The target was a serine aminopeptidase domain-containing protein from Dorea, and the sequence used may represent a single domain of it. Its binding site was mostly helical, with aliphatic and aromatic side chains bordered by loops and by charged residues, many of them lysine or arginine.

Target sequence: MKEIITAIAASDTKTILHVVHYKPEHEVIGVIQVLHGMTEHIGRYKEFAKFFTDKGYAVIGHDMIGYGKTKSYGMKETYLEHWEDAVTDIESIRKFIQEKYPDIPIYQLGIGMGAYFGMAHQIQYPERYYKRIYIGAGRKNKFLLKLSSLYFDLKRLRKRQQIPVPSDQILNIFEKYYPENGDFSWRYRSNSCREKYMDDPLVNFKTTEGTIAEILKVMQFVYAADLRKVLTPVMFITGEEDPEEHFGKDTIRLNQDYRDAEVPVTLKIIAGYRHDILHDACAENVYDDIYRFIQAES

The starting design was a minibinder of 72 residues: MPDYDPDDPEDIKAAKREFIRHLREAVESGEPIPDDVDEYMMDLLFWLLDIPDDEGEDEYDEEIERLLLALM

Structure prediction before any mutation:
Amino acid sequence: MKEIITAIAASDTKTILHVVHYKPEHEVIGVIQVLHGMTEHIGRYKEFAKFFTDKGYAVIGHDMIGYGKTKSYGMKETYLEHWEDAVTDIESIRKFIQEKYPDIPIYQLGIGMGAYFGMAHQIQYPERYYKRIYIGAGRKNKFLLKLSSLYFDLKRLRKRQQIPVPSDQILNIFEKYYPENGDFSWRYRSNSCREKYMDDPLVNFKTTEGTIAEILKVMQFVYAADLRKVLTPVMFITGEEDPEEHFGKDTIRLNQDYRDAEVPVTLKIIAGYRHDILHDACAENVYDDIYRFIQAES
Amino acid sequence: MPDYDPDDPEDIKAAKREFIRHLREAVESGEPIPDDVDEYMMDLLFWLLDIPDDEGEDEYDEEIERLLLALM
Repeated sequence: MKEIITAIAASDTKTILHVVHYKPEHEVIGVIQVLHGMTEHIGRYKEFAKFFTDKGYAVIGHDMIGYGKTKSYGMKETYLEHWEDAVTDIESIRKFIQEKYPDIPIYQLGIGMGAYFGMAHQIQYPERYYKRIYIGAGRKNKFLLKLSSLYFDLKRLRKRQQIPVPSDQILNIFEKYYPENGDFSWRYRSNSCREKYMDDPLVNFKTTEGTIAEILKVMQFVYAADLRKVLTPVMFITGEEDPEEHFGKDTIRLNQDYRDAEVPVTLKIIAGYRHDILHDACAENVYDDIYRFIQAES
Repeated sequence: MPDYDPDDPEDIKAAKREFIRHLREAVESGEPIPDDVDEYMMDLLFWLLDIPDDEGEDEYDEEIERLLLALM
């Protein structure tokens, strides 16, 4: 496996996307584009990439705006200001992949936040991927999402600044479900995996009310869309013990929405695991589930 | 904020009523929401966002929307 780092100008005209490309040593038969989740970065996917490059799949992803090594000129901190920019950047990376690997199937893998941006991309740029895989996605209460985004928009109109959100307000949403196991226990069953996450210097919990509002807006866009317009096969995966998806319930509901739209859909619940199933003790089993889905006839 | 039970519909309604009360005060006063009130309202909002999808929009959701639009 060869690691290639490149830079691609973002759609916001002030940001340079940090792109990591894991290339197989042999013939490339497919490309997986990775859309990472909130509070992480593409550099965490090296073990994922080793598994797939050994099978002839290139793995390519970028640090999304506000994460990892992606930087904006003239700013100390970078925050996502418009969700549409993140979606346009996904398309820019997909075009880069298509130029690098012409006539090779491209697969979309989105995790949490990356899943919602991936779904939004497929609504705006349909039929660009051979298959799509979404981890830690679910159907949320769309009325509460609308009300929440209106509240944050009201605050932006009145203050017009990037207002920091205290990290403990965000973390406490899910920490309450596993209070005796320490910080980020809701993400990991394995303590060693949890500690590896906590020790990562590129993991960043800084966010703003504006960025949260944009994440809520992309989710509303996804839920409002006509799913019948994109028939690309999809796999939904979630941990059975993930409180963010209400222990699988939200993902089951989202899977049903796709079934009702007659989109080819596969659902997998990972027994005994929590939120970050690609970086927990179950990781290789989840890689194998993704590989079997990729290999399956649709 | 109170120790609301996410499985109790009356606690969900109480959280929404508390959110409505602060929005009404802001509409009536015409003043910006104070920072300590905003922090409390964000706690209520994040708690409500963690409630599983339910039977749909209720009269409290409609009132919250109306008040938010009036403030914009």

Binding was never measured, and every structure and outcome described here was computed. Each trial changed the binder and was compared with the working design, the best one up to that point.

The first trial changed Asp50 to Phe, near the end of the binder's second helix, and predicted affinity rose. The aspartate had formed a salt bridge with target Lys176 and hydrogen bonds with Tyr177 and His246. Phenylalanine kept a backbone hydrogen bond to target His246 and lay against Lys140, Ile173, Phe174 and Glu244. Covering this partly nonpolar patch apparently outweighed the lost polar contacts, and Phe50 entered the working design.

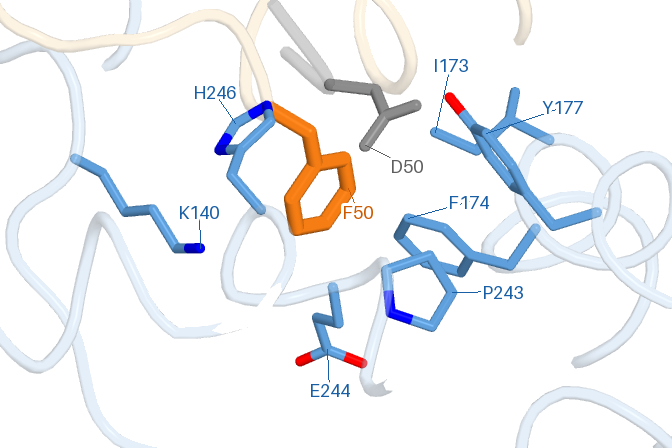
Asp50 to Phe beside target Ile173, Phe174, Tyr177 and His246, with the old side chain gray, the new one orange and target residues blue. Here and below, any dashes link polar atoms that lie close in one sampled model; a bond that most other predictions lack is treated as absent in the text.

Trial 2 combined Phe46 to Tyr, Glu55 to Asn and Gly56 to Trp, and was predicted to weaken binding greatly. In the second helix, Tyr46 kept the contact with target Ile212 and added Phe152, Gln169 and Ile170. In the following loop, Trp56 reached target Asn141 and Leu144, while Asn55 had no lasting partner. The added contacts did not explain the loss, though burying a hydroxyl or replacing a flexible glycine can be costly.

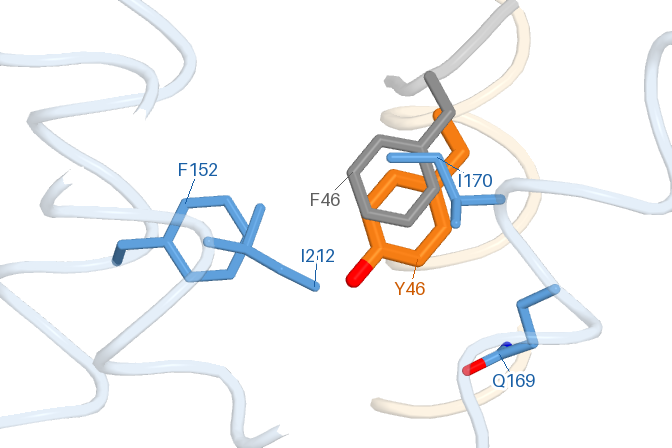
Phe46 to Tyr with target Phe152, Gln169, Ile170 and Ile212.

With Pro6 to Val, Pro32 to Trp and Asp38 to Arg, trial 3 underperformed badly in silico. The loop prolines had only grazed the target, but Asp38, in the second helix, had hydrogen-bonded to target Tyr151 and paired with Lys155 and Arg160. The binder shifted, leaving Arg38 against target Phe143. Repulsion from the basic pair was a plausible cause, although the proline changes may have contributed.

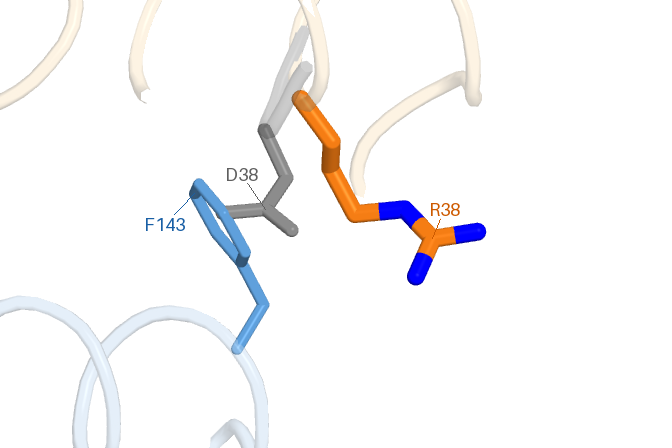
Asp38 to Arg with target Phe143, the old binder superimposed on the new pose.

Trial 4 changed Leu49 to Gln, Phe50 to Tyr and Glu65 to Ser, and predicted affinity fell steeply. Leu49 had rested on target Leu144 and Leu145, and Glu65, in the binder's third helix, had paired with target Lys146. The changes added polarity at nonpolar contacts and removed a charge, but the variant could not be placed reliably, so its contacts were unknown.

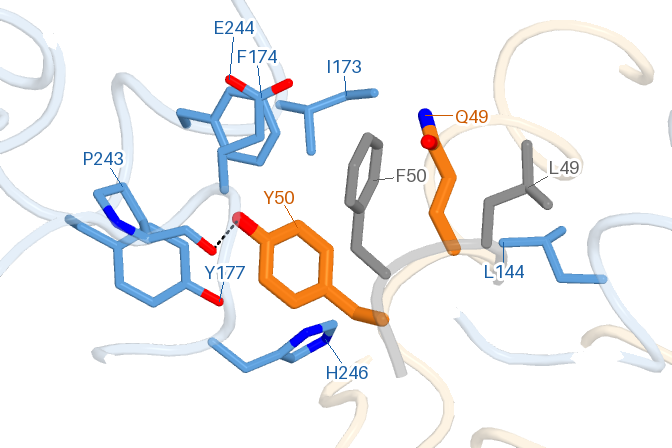
Phe50 to Tyr and Leu49 to Gln with target Leu144, Ile173, Phe174 and Tyr177.

Glu65 to Met, alone in trial 5, was predicted to impair binding severely. Again no dependable arrangement of the complex emerged. Methionine has roughly the reach of glutamate without its charge, which suggested that the salt bridge to target Lys146 mattered.

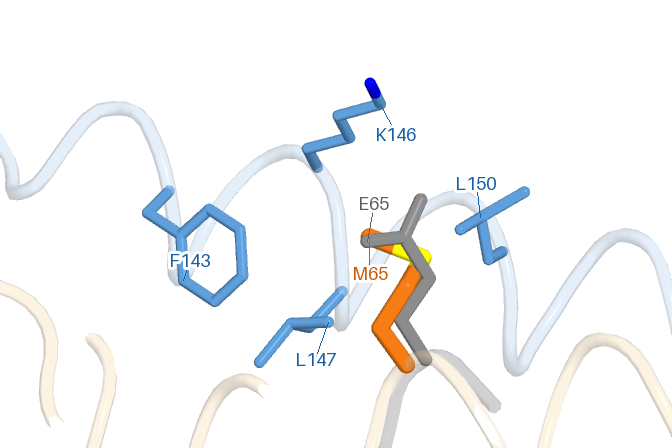
Glu65 to Met with target Phe143, Lys146, Leu147 and Leu150.

Trial 6 paired Asp53 to Ala with Glu65 to Ser and underperformed by a wide margin in silico. Loop residue 53 exchanged its contact with target Asn141 for Arg139, Lys140 and Arg253. Ser65 lacked the bridge to target Lys146 and only brushed Leu147 and Leu150. This fitted a need for the glutamate, though the two changes were not separated.

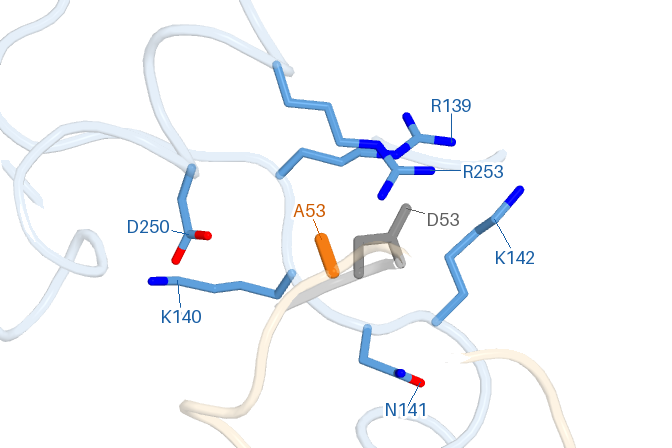
Asp53 to Ala with target Arg139, Lys140, Asn141 and Arg253.

In trial 7, Trp47 to Leu and Asp61 to Val were predicted to weaken binding. Residue 47, in the second helix, remained at the fringe of target Ile173, and residue 61, in the third, still lay against target Leu147. Binder Leu49 traded target Leu144 for Leu216, but the contacts offered no clear explanation.

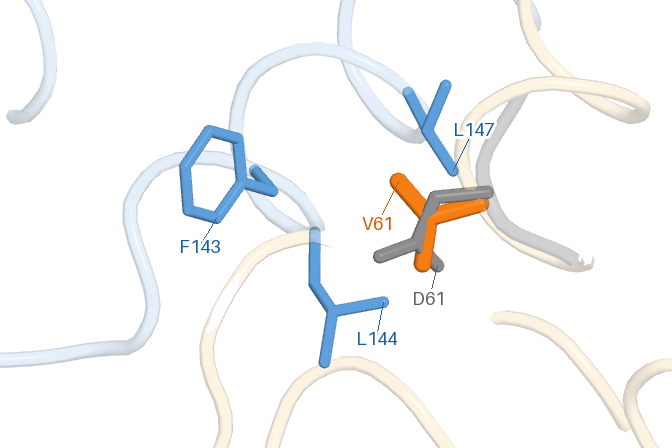
Asp61 to Val with target Phe143, Leu144 and Leu147.

Trial 8 brought together Tyr4 to His, Asp7 to Asn and Phe46 to Tyr, and predicted affinity dropped sharply. In the binder's opening loop, residue 4 lost a backbone hydrogen bond to target Lys176, and residue 7 had no stable contact in either form. Tyr46 met target Phe152, Gln169 and Ile170 in place of Ile212. Tyrosine here had now accompanied two large losses, which made it suspect without isolating it.

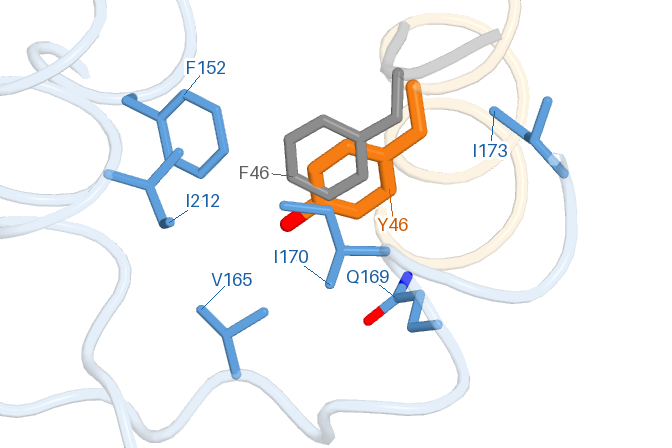
Phe46 to Tyr with target Phe152, Gln169, Ile170, Ile173 and Ile212.

The sole change in trial 9, Asp3 to Lys, was predicted to weaken binding greatly. Asp3 had made only glancing contact with target Lys176, and the lysine found no regular partner. So faint a contact hardly explained the effect, although charges act at a distance and the reversal may have turned attraction into repulsion.

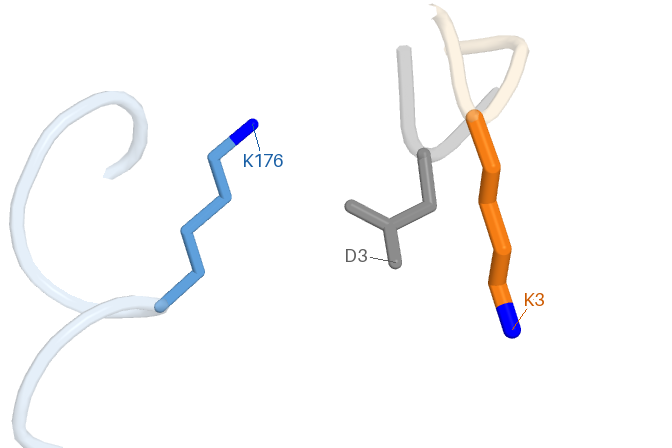
Asp3 to Lys with target Lys176.

Trial 10, Leu49 to Met with Phe50 to Tyr, underperformed the working design in silico. Met49 lay against target Ser148 and Leu216 instead of Leu144 and Leu145. Tyr50 stayed on target Ile173 and Phe174 and gained a hydrogen bond to Tyr177, but left Lys140 and Glu244. The new bond apparently did not make up for altered packing at one or both positions.

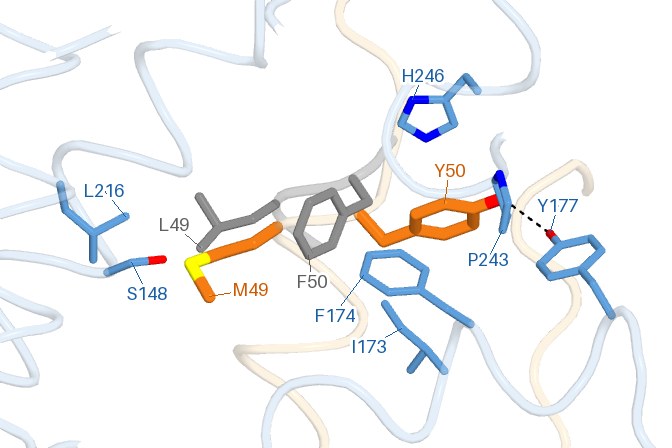
Phe50 to Tyr and Leu49 to Met with target Ser148, Ile173, Phe174, Tyr177 and Leu216.

When trial 11 changed Pro52 to Ala, Asp61 to His and Glu65 to Ala, predicted affinity fell. Ala52, in the loop, kept little of the proline's contact with target His246, while His61 spread across target Phe143, Leu144 and Leu147. Ala65 could not pair with target Lys146, and binder Asp35 and Asp38 lost their bridges to target Arg160. The missing ion pairs may have outweighed the extra packing.

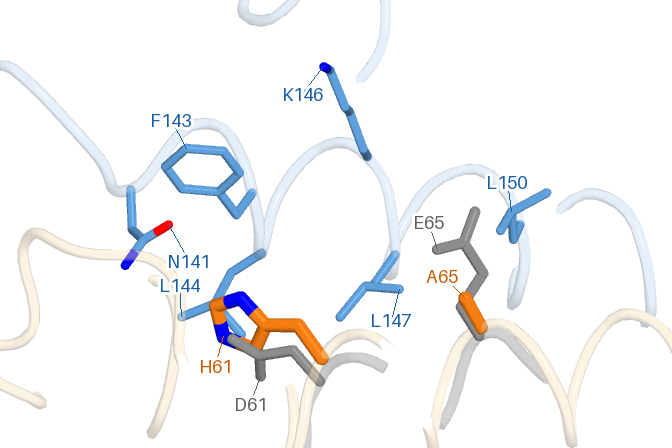
Asp61 to His and Glu65 to Ala with target Phe143, Leu144, Lys146 and Leu147.

Phe50 to Ile and Gly56 to Ala, in trial 12, left predicted affinity essentially unchanged. Ile50 still covered target Ile173 and Phe174, though it lost the phenylalanine's other contacts, and residue 56 continued to skim target Phe143. Nonpolar character at position 50 therefore seemed more important than an aromatic ring. The working design kept Phe50 and Gly56.

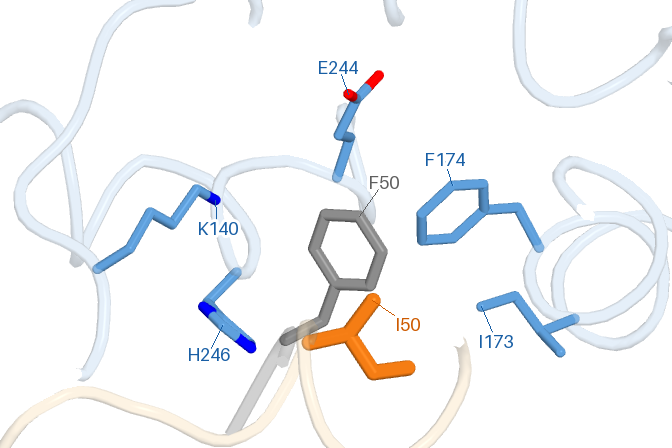
Phe50 to Ile with target Lys140, Ile173, Phe174, Glu244 and His246.

Trial 13 changed Pro52 to Ala and Leu71 to Tyr, and was predicted to improve binding. Ala52 made a backbone hydrogen bond to target His246, where proline, which has no amide hydrogen, had simply packed. At the end of the third helix, Tyr71 kept target Leu154 and added packing and a backbone hydrogen bond with Arg158. Binder Ile51 also settled against target Phe174 and Tyr177. Either change could have been responsible, and both were carried forward.

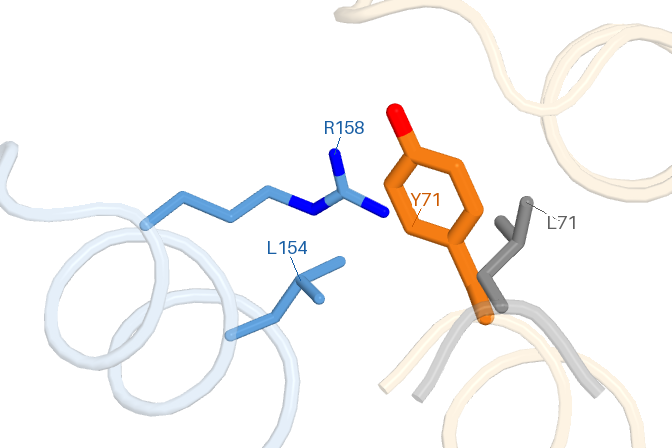
Leu71 to Tyr with target Leu154 and Arg158.

Trial 14 introduced Asp38 to Lys, Leu48 to Met and Glu62 to Pro, and underperformed heavily in silico. Lys38 made a backbone hydrogen bond to target Tyr151 but forfeited the bridges to Lys155 and Arg160. Met48 touched target Leu144 as leucine had. Residue 62 had no lasting target contact, but proline could have distorted the third helix, so charge reversal was not the only possible cause.

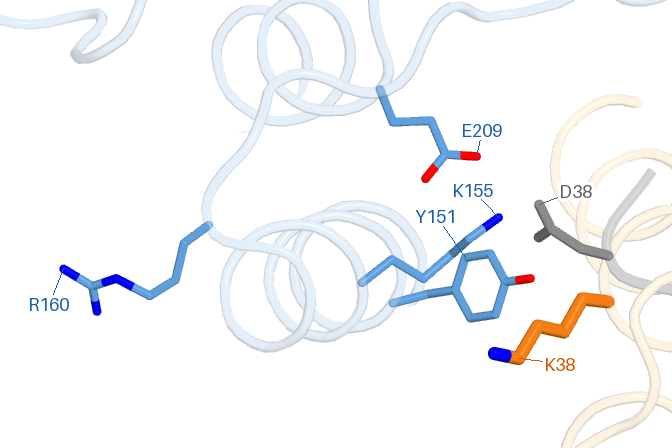
Asp38 to Lys with target Tyr151, Lys155, Arg160 and Glu209.

Ala52 to Leu and Asp54 to Leu, in trial 15, were predicted to impair binding severely. The loop lost its backbone hydrogen bonds to target His246 and Asn141, neither leucine found a stable contact, and the binder moved on the target. This stretch seemed to depend on a backbone shape that one or both leucines disturbed.

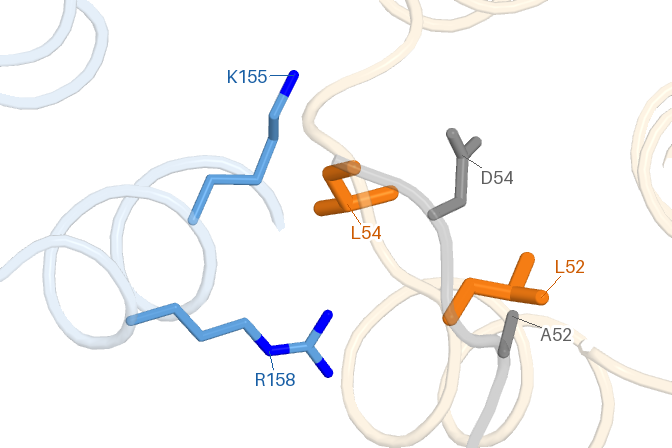
Asp54 to Leu and Ala52 to Leu with target Lys155 and Arg158, the old binder superimposed on the new pose.

Trial 16 changed Ile51 to Asp, Glu55 to Asp and Tyr71 back to Leu, and outperformed the working design in silico. At the end of the second helix, Asp51 kept the isoleucine's contacts and added packing with target Ile173, a salt bridge to Lys176 and a hydrogen bond to Tyr177. It thus recovered polar partners that binder Asp50 had once held. Asp55 lost the bridges to target Arg139 and Arg253, Leu71 released target Arg158, and binder Phe50 left target Lys140 and Phe174. Asp51 was a plausible source of the gain, but it was not tested alone. All three changes were kept.

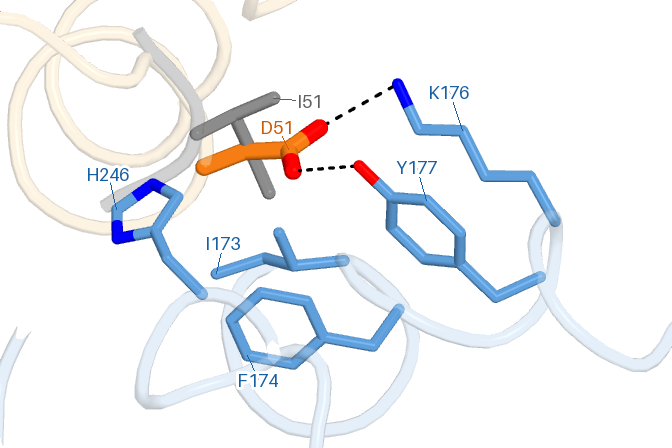
Ile51 to Asp with target Ile173, Phe174, Lys176, Tyr177 and His246.

In trial 17, Leu45 to Ala lowered predicted affinity greatly. From the middle of the second helix, the leucine had pressed against target Ser148 and Tyr151, which alanine scarcely reached. Binder Asp35 and Asp38 also lost their bridges to target Arg160, suggesting that the leucine's bulk helped seat the whole helix. Leu45 was retained.

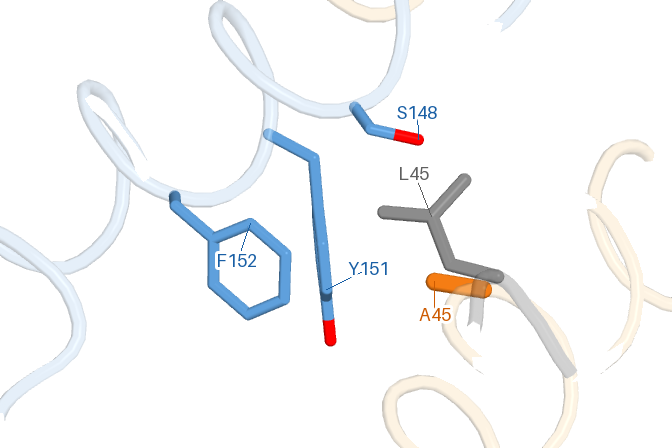
Leu45 to Ala with target Ser148, Tyr151 and Phe152.

The best design overall came from trial 16 and differed from the start by Asp50 to Phe, Ile51 to Asp, Pro52 to Ala and Glu55 to Asp. It far outperformed the starting design in silico, and its interface was predicted with confidence.

Final sequence: MPDYDPDDPEDIKAAKREFIRHLREAVESGEPIPDDVDEYMMDLLFWLLFDADDDGEDEYDEEIERLLLALM

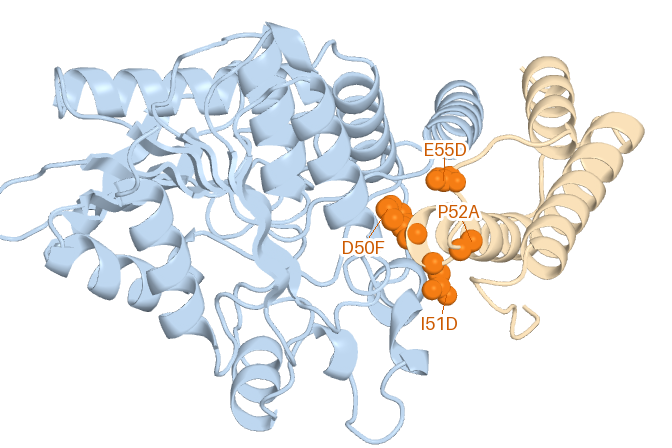
The whole final complex, with the target pale blue, the binder pale orange and the side chains that differ from the start as orange spheres.

The predictions favored a binder whose second helix laid a nonpolar face, including Met42, Leu45, Phe46 and Leu49, across target Leu144, Leu145, Tyr151, Phe152 and Ile173. From the third helix, binder Ile64, Leu68 and Leu71 covered target Leu147, Leu150 and Leu154. Single changes gave the firmest evidence, supporting leucine over alanine at binder position 45, glutamate over methionine at 65, aspartate over lysine at 3 and phenylalanine over aspartate at 50. Combined changes suggested that isoleucine could also serve at 50, and pointed to aspartate at 38 facing target Lys155 and Arg160, aspartate at 51 facing target Lys176 and Tyr177, and a small residue at 52.

The predictions disfavored positive charge near the target's basic residues, removal of the acid at binder position 65 and trimming of Leu45. With less certainty, they also disfavored tyrosine at 46 or 50, replacement of Leu49, leucines at 52 and 54, and proline within the third helix. Extra contacts alone were a poor guide, and the favored pattern was a closely fitting nonpolar center with acidic side chains opposite the target's lysines and arginines.